# Editing a nanobody against Mediator subunit 31

A lone phenylalanine sits among tyrosines on a mostly helical surface of Mediator of RNA polymerase II transcription subunit 31, from Piroplasmida. This protein is the target, and the binder is a nanobody (VHH) with three variable loops, CDR1 to CDR3.

Target sequence: MDDCAAVSAETDNVKTSAMIDAEHNDQMRFEAELEFVQCLGNPHYLHFLATRGYFEDRRFRAYISYLQYFRLPQYIQYVKYPYCIRILELLLDDSFVQSLSNQMAIDAIEHQLMAHWICFKHERH

Starting nanobody: QLQLVESGGGLVQAGGSMRLSCAASRNILYYQMGWHRQAPGKQRELVAKIIAPFREYADSVKGRFTISRDNTKNTVYLQMNSLKVEDTAVYYCAALDIARKRLYWGQGTQVTVSS

Backbone model:
Amino acid sequence: MDDCAAVSAETDNVKTSAMIDAEHNDQMRFEAELEFVQCLGNPHYLHFLATRGYFEDRRFRAYISYLQYFRLPQYIQYVKYPYCIRILELLLDDSFVQSLSNQMAIDAIEHQLMAHWICFKHERH
Amino acid sequence: QLQLVESGGGLVQAGGSMRLSCAASRNILYYQMGWHRQAPGKQRELVAKIIAPFREYADSVKGRFTISRDNTKNTVYLQMNSLKVEDTAVYYCAALDIARKRLYWGQGTQVTVSS
């Protein structure tokens, strides 16, 4: 769960093709959105967002609402970890979001995530 | 309250091209945007929709129509090429708030394709 820190720097050598730039920008935006959704699997990142007031920002809440499209059948396949989809859904719940400021709640989520991973691996074998 | 205003419709000859625009009163970055159309006496049907980098089209318009968006202008476009008389309809812009399952509609713009 280390994708949250990745920063993509794009070269500035493209100078003449607006249509190629537009398609490149769309792909880059999708990749950043996907990376963000996958970062939601990190309980400490959720805690960071909560304690920095991100969930109080109306624009950030709108962004979370928009990202619910990853829960649709045709888009869910891009998300590596099913747990991230569950977290994405829970972020619509004000009670869950409020709990993310509490370190003990974060510890509980982290413990449950580890148990889920152990169970998940057994089902695959 | 999201308001949508379509423009760019009118009369065009078959085989011609036309571009529709939909200006939104607020930031559209976080909506699924789309175009629907309704011919006289028919049900309104989806023509095209766009969310993230994904674009979907009705079979009847694939290869001829292109949906795009300019988030800096809060505007969605429908480029219509190789127009047919069957494309004659009122075209409506739509915005879907997926989390709230709420659709917003524009007033519509008439497109008439003459032979």

Numbering runs sequentially along each chain, without an antibody scheme, and edited positions always belong to the binder. Every structure and every rise or fall in binding is a computed prediction, unchecked by experiment. Each variant is made from and compared with the current lead, the best design so far.

## P to A at position 53, F to M at position 54

The starting nanobody has no reliable placement on the target, so these CDR2 residues have no assigned partners. What happens when both lose their rings?

Computed binding goes down, and the starting design remains the current lead. The variant has no reliable placement either, so contacts cannot explain the drop.

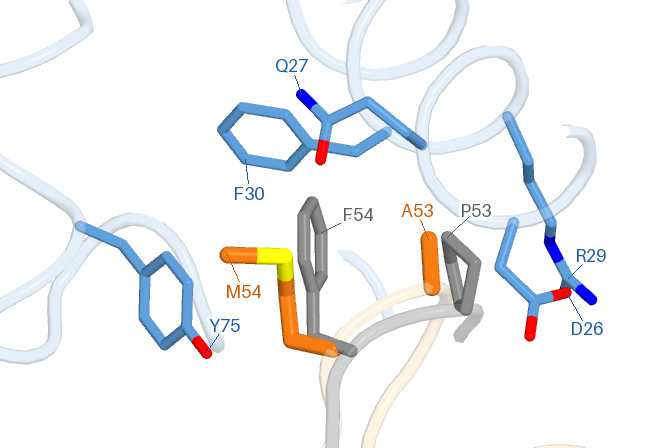
P to A at position 53 and F to M at position 54, with the old binder overlaid on the new pose, old side chains gray, new ones orange and target residues, including D26, F30 and Y75, blue. The close-ups each come from a single predicted structure, whose polar contacts are dashed; only those that persist from model to model count as bonds in the text.

## A to S at position 52, F to M at position 54

Neither old residue has defined contacts. How does the methionine fare alongside a new hydroxyl at position 52?

The pair is predicted to destabilize the complex and is dropped. The binding geometry stays too uncertain to suggest why.

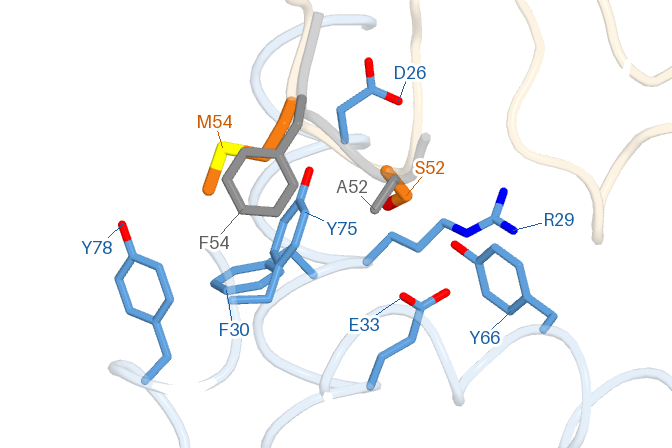
A to S at position 52 and F to M at position 54, near target F30, E33 and Y75.

## L to W at position 29, P to F at position 53

Binder L29, in CDR1, and P53 also lack established partners. Do larger rings suit this aromatic surface?

Computed binding goes down. No dependable pose emerges, so added aromatic bulk here seems insufficient to seat the nanobody.

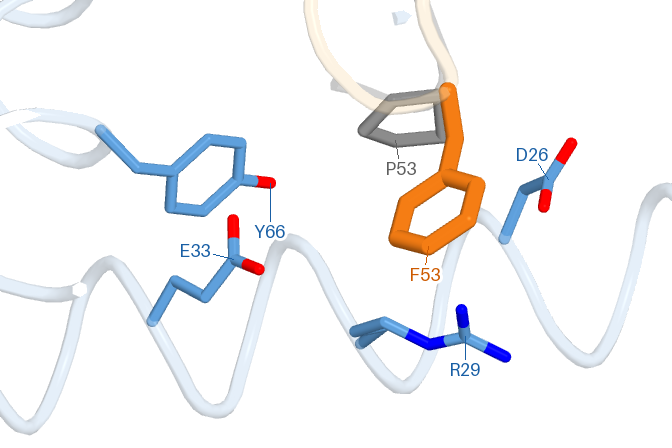
P to F at position 53 near target D26, R29, E33 and Y66, with the old binder overlaid on the new pose.

## A to S at position 52, P to A at position 53, F to M at position 54

With no contacts yet to go on, what do these three CDR2 edits do together?

Computed binding goes up, and this variant becomes the current lead. Binder S52 rests against target F30 and Y69 and hydrogen-bonds to E33 and Y69. Binder A53 meets target D26, Q27 and F30, while binder M54 lies against target Y75 and Y78.

The earlier variants lacking either the serine or the alanine both lose ground, so these edits appear to depend on each other. Removing proline may free the backbone to aim the serine's hydroxyl.

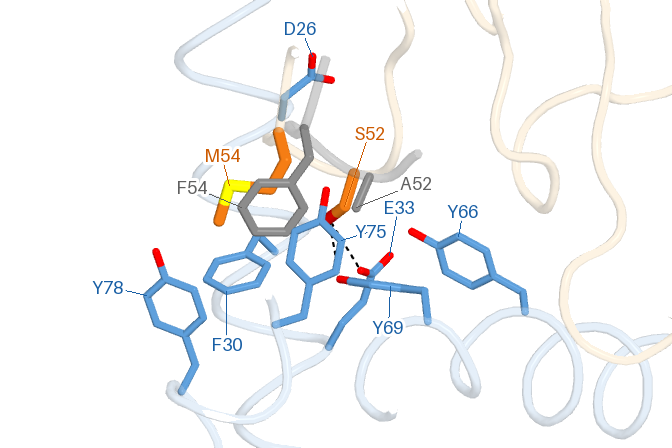
A to S at position 52 and F to M at position 54, among target F30, E33, Y69, Y75 and Y78.

## S to W at position 52

Binder S52 touches target F30 and hydrogen-bonds to E33 and Y69. What does tryptophan do in its place?

It is predicted to destabilize the complex severely, and the nanobody loses its defined pose. The indole is probably too large for this spot and cannot reproduce the hydroxyl's bonds.

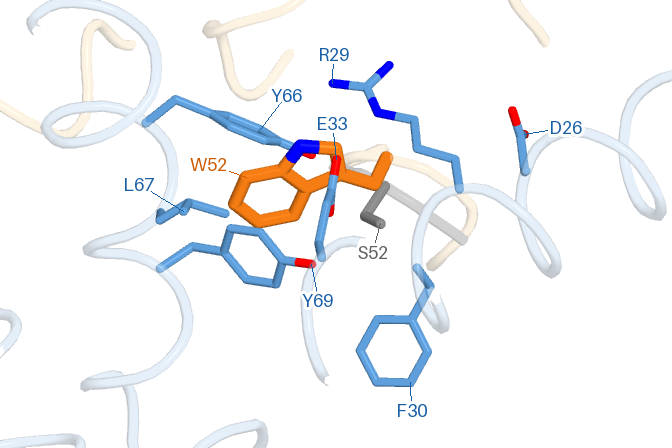
S to W at position 52, overlaid on the earlier design's pose beside target F30, E33 and Y69.

## L to Y at position 103

Binder L103, in CDR3, makes no lasting contact with the target. Does a tyrosine here matter?

Computed binding goes up, and the edit is carried forward. The tyrosine has no lasting contact either, although binder A99 now reaches target L92. The effect may be indirect, through loop shape, but the contacts leave that open.

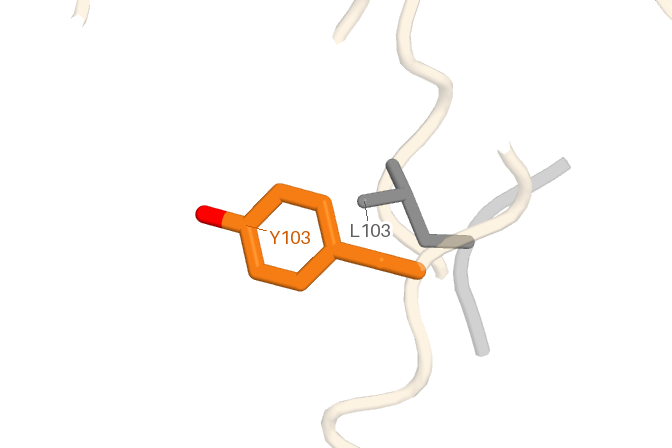
L to Y at position 103, with no target residue close enough to draw.

## A to P at position 53, A to D at position 99

Binder A53 touches target D26 and F30, and binder A99, in CDR3, touches target S65, Q68 and L92. How do proline and aspartate compare?

Computed binding goes down sharply, leaving no trustworthy pose. Proline may constrain CDR2, or aspartate may bury a charge, but their effects cannot be separated here.

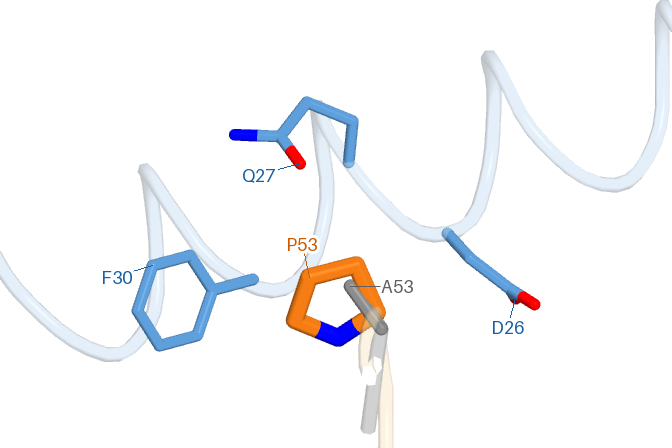
A to P at position 53, beside target D26, Q27 and F30.

## I to L at position 51, A to P at position 53

In CDR2, binder I51 nestles against target Y66, Y69 and Y75, its backbone hydrogen-bonding to Y75. Binder A53 meets target D26 and F30. What follows from moving a branch and stiffening the loop?

The pair is predicted to destabilize the complex greatly. Leucine loses target Y66 and proline loses target D26. Binder S52 trades target Y69 for a bond to the D26 backbone, and binder I98 leaves target Q68. These scattered changes suggest a shifted fit, which either edit could cause.

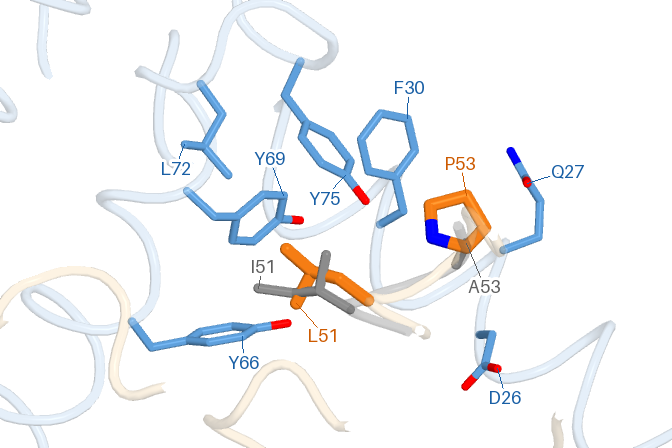
I to L at position 51 and A to P at position 53, with target F30, Y66, Y69 and Y75.

## Y to F at position 30, S to N at position 52, R to S at position 100

Binder Y30, in CDR1, lies against target A62, Y63 and Y66. Binder S52 hydrogen-bonds to target Y69, and binder R100, in CDR3, only grazes target S65. What comes of editing all three loops?

Computed binding goes far down, and the placement becomes uncertain. Losing the hydroxyl at position 30 or 52 could matter, though no edit is isolated.

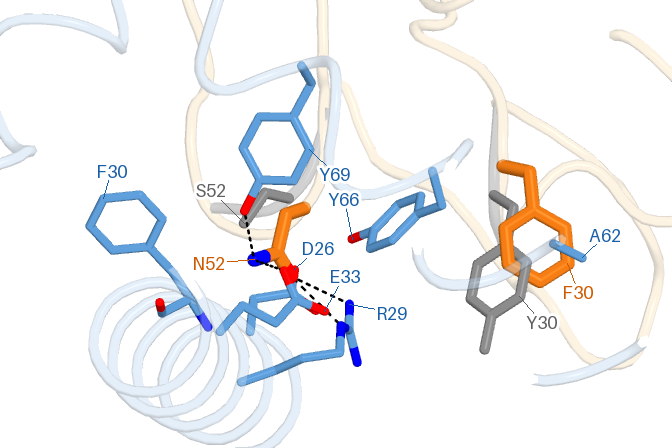
S to N at position 52 and Y to F at position 30, near target E33, A62, Y66 and Y69.

## Y to N at position 30, R to S at position 100

Binder Y30 covers target A62, Y63 and Y66, while binder R100 brushes target S65. What if both become small and polar, with position 52 left alone?

These edits are predicted to destabilize the complex strongly, with no clear pose remaining. Losing the tyrosine ring seems the likelier cause, given how little the arginine touches.

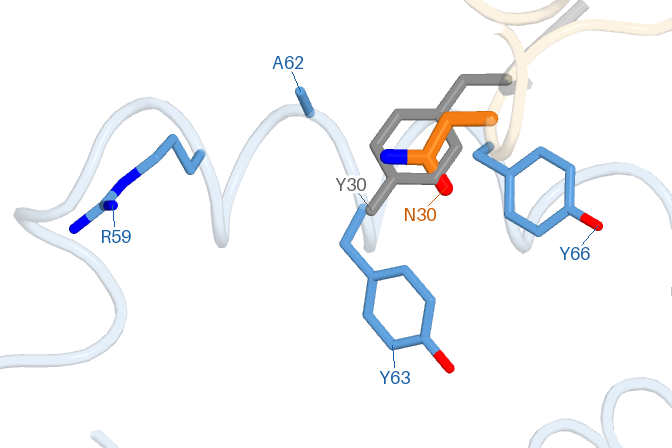
Y to N at position 30, beside target R59, A62, Y63 and Y66.

## S to V at position 52, I to S at position 98

Binder S52 hydrogen-bonds to target Y69, and binder I98, in CDR3, leans on target Q68 and Y69. What happens when they exchange polar and nonpolar character?

Computed binding goes down steeply, and the nanobody has no settled position. Valine lacks a hydroxyl and serine offers little hydrophobic surface, so both could loosen the modelled hold on target Y69.

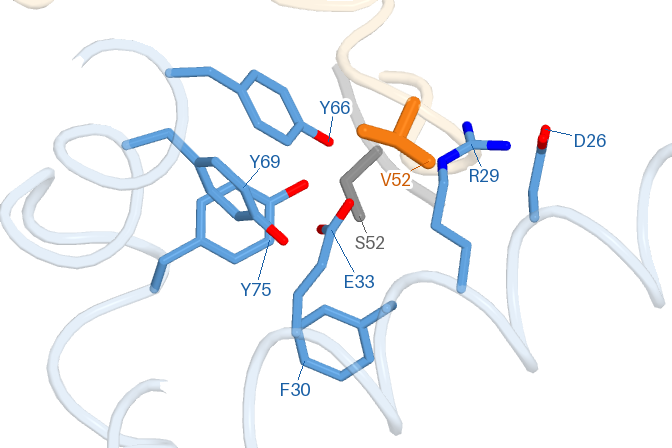
S to V at position 52, overlaid on the earlier design's pose near target F30, E33 and Y69.

## L to E at position 29, D to E at position 97

Binder L29 rests on target R29, while binder D97, in CDR3, has no persistent partner. What do two glutamates bring?

They are predicted to stabilize the complex, and both join the current lead. Binder E29 forms a salt bridge with target R59, and its backbone hydrogen-bonds to target R29. Binder E97 finds no steady partner. An acid near two arginines is a plausible explanation, though neither edit is tested alone.

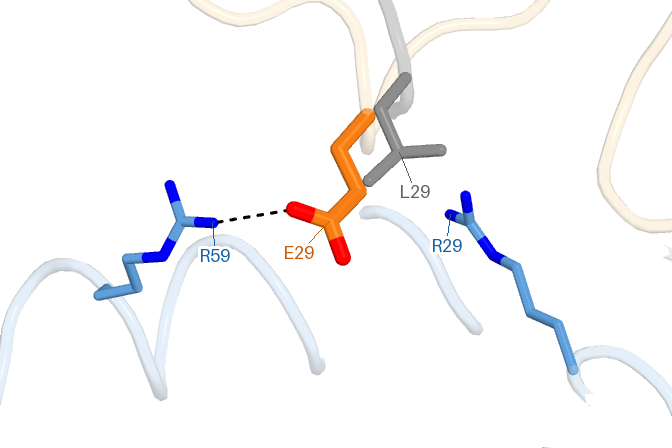
L to E at position 29, with target R29 and R59.

## E to W at position 29, E to T at position 56, A to T at position 99

Binder E29 engages target R29 and R59. Binder E56, in CDR2, hydrogen-bonds to target Q74 and Y75, and binder A99 touches target S65 and Q68. How do these neutral replacements fare?

Computed binding goes down a long way. Tryptophan lies against target R29 and keeps the backbone bond, but the salt bridge goes. Binder T56 loses steady contact, and binder T99 swaps its packing for a bond to the target S65 backbone. The losses apparently outweigh a new salt bridge between binder framework R69 and target D26.

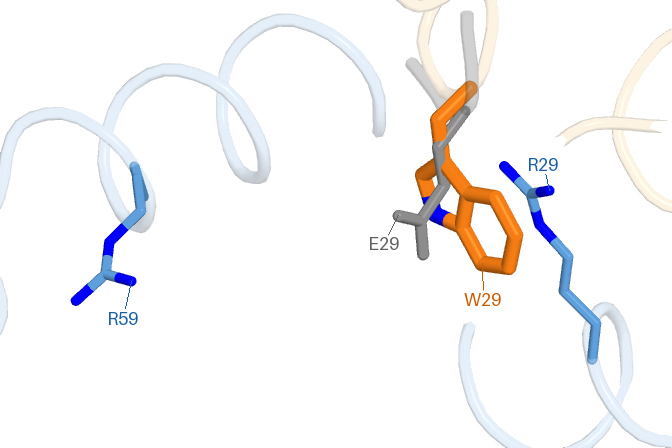
E to W at position 29, with target R29 and R59.

## S to T at position 52

In the current lead, binder S52 hydrogen-bonds to target E33 and Y69 and sits against the latter. What difference does one added methyl group make?

It is predicted to destabilize the complex substantially. Threonine touches target F30 and Y69 and bonds to E33 and the F30 backbone, but loses the bond to Y69. Binder E29 gains packing against target R29, while binder A99 leaves target Q68. The methyl probably redirects the hydroxyl in a tight space.

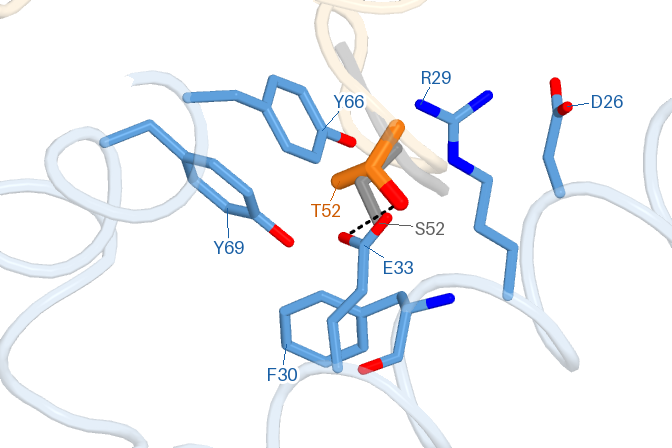
S to T at position 52, among target F30, E33, Y66 and Y69.

## Y to T at position 30, E to P at position 56

Binder Y30 contacts target A62, Y63 and Y66, and binder E56 bonds to target Q74 and Y75. What do threonine and proline do here?

Computed binding goes down heavily, and no reliable pose survives. The variant removes both an aromatic face and a hydrogen-bond acceptor, and either loss might be responsible.

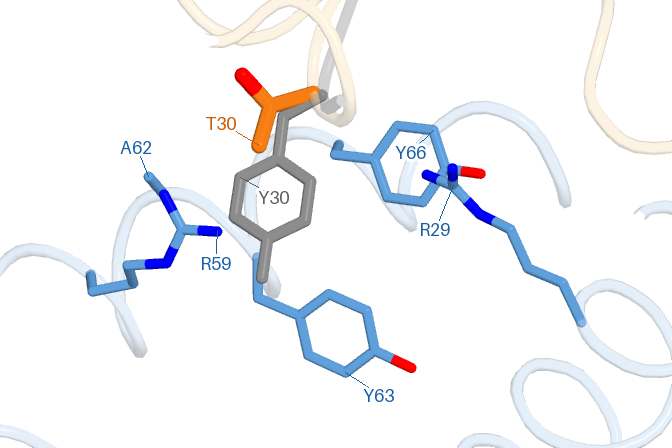
Y to T at position 30, overlaid on the earlier design's pose beside target A62, Y63 and Y66.

## K to E at position 101

Binder K101, in CDR3, has no consistent target contact. Does reversing its charge matter?

Computed binding is essentially unchanged, and the current lead keeps its lysine. Glutamate finds no regular partner either, which probably explains the indifference.

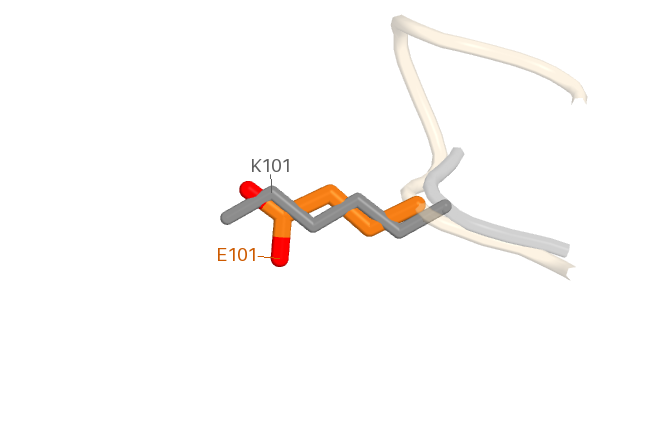
K to E at position 101, with no target residue close enough to draw.

## A to R at position 53, M to F at position 54

Binder A53 touches target D26 and F30, and binder M54 lies among target F30, Y75 and Y78. How does this patch respond to larger side chains?

Computed binding goes up, and both edits are kept. Binder R53 extends along target D26, Q27 and F30 and hydrogen-bonds to Q27 and Y78. Binder F54, the starting residue restored, has the same partners as the methionine. The arginine's new bonds may drive the gain, though aromatic packing could contribute.

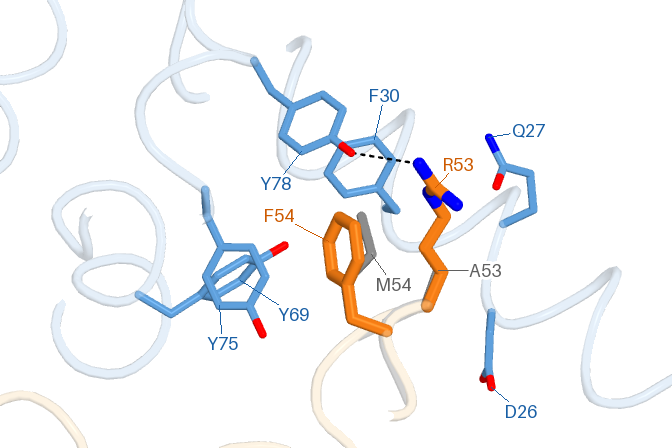
A to R at position 53 and M to F at position 54, with target D26, Q27, F30, Y75 and Y78.

## R to P at position 53, F to H at position 54

Binder R53 bonds to target Q27 and Y78, and binder F54 meets target F30, Y75 and Y78. What changes with proline and histidine?

The pair is predicted to destabilize the complex markedly. Proline touches target D26 and F30 but supplies no hydrogen bonds, and histidine retains only target Y75. Lost bonds and a smaller, more polar ring probably share the cost.

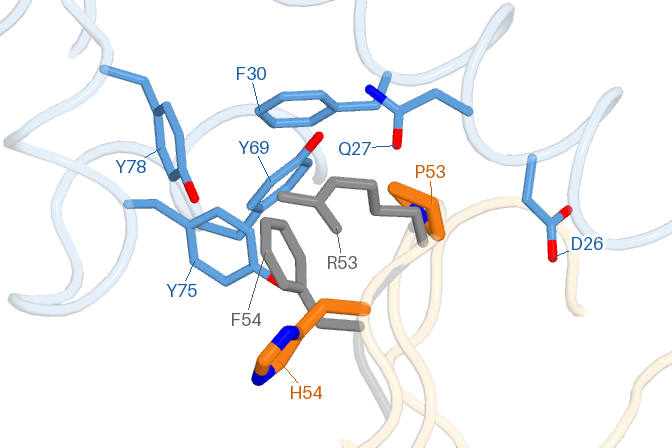
R to P at position 53 and F to H at position 54, with target D26, Q27, F30, Y75 and Y78.

## What this target wants from a binder

The best design overall is the variant that brings in binder R53 and restores F54. It also carries E29, S52, E97 and Y103, and its computed binding is far above that of the start.

Final nanobody: QLQLVESGGGLVQAGGSMRLSCAASRNIEYYQMGWHRQAPGKQRELVAKIISRFREYADSVKGRFTISRDNTKNTVYLQMNSLKVEDTAVYYCAALEIARKRYYWGQGTQVTVSS

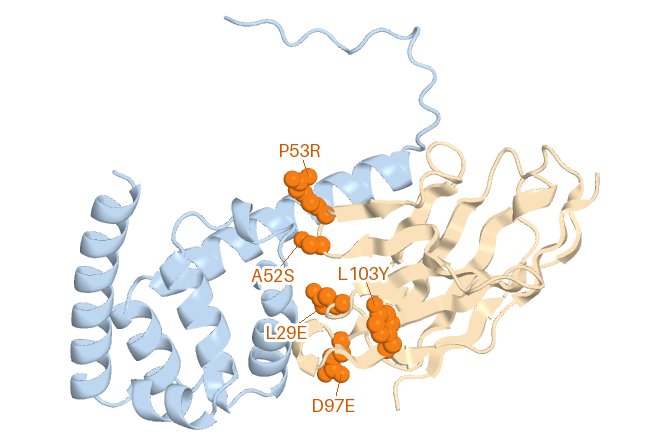
The whole final complex, with the target pale blue, the binder pale orange and side chains that differ from the start as orange spheres.

The predictions favor an interface centered on CDR2, and the final pose is modelled with confidence. Binder I51 supplies a branched hydrophobe for target Y66, Y69 and Y75, and binder S52 a small hydroxyl-bearing side chain for target E33 and Y69. Binder R53 offers a long hydrogen-bond donor to target Q27 and Y78, while binder F54 sets a large nonpolar group against target F30, Y75 and Y78. Beside them, binder R55 forms a salt bridge with target D26, and binder E56 hydrogen-bonds to target Y75.

The other loops add packing: the ring of binder Y30 against target A62, Y63 and Y66, hydrophobic binder I98 against target Q68 and Y69, and small binder A99 against target S65 and Q68. Binder E29, E97 and Y103 arrive with predicted gains but have no steady contacts in the final model, so their roles are less certain. Binder R69 lies near target R29, a possible source of repulsion.

The predictions disfavor replacing serine at position 52 with either bulky tryptophan or closely related threonine. Computed binding also falls in every variant that returns proline to position 53 or replaces binder Y30, I51, E56, I98 or A99. Those edits always come with others, so the warning against each is tentative.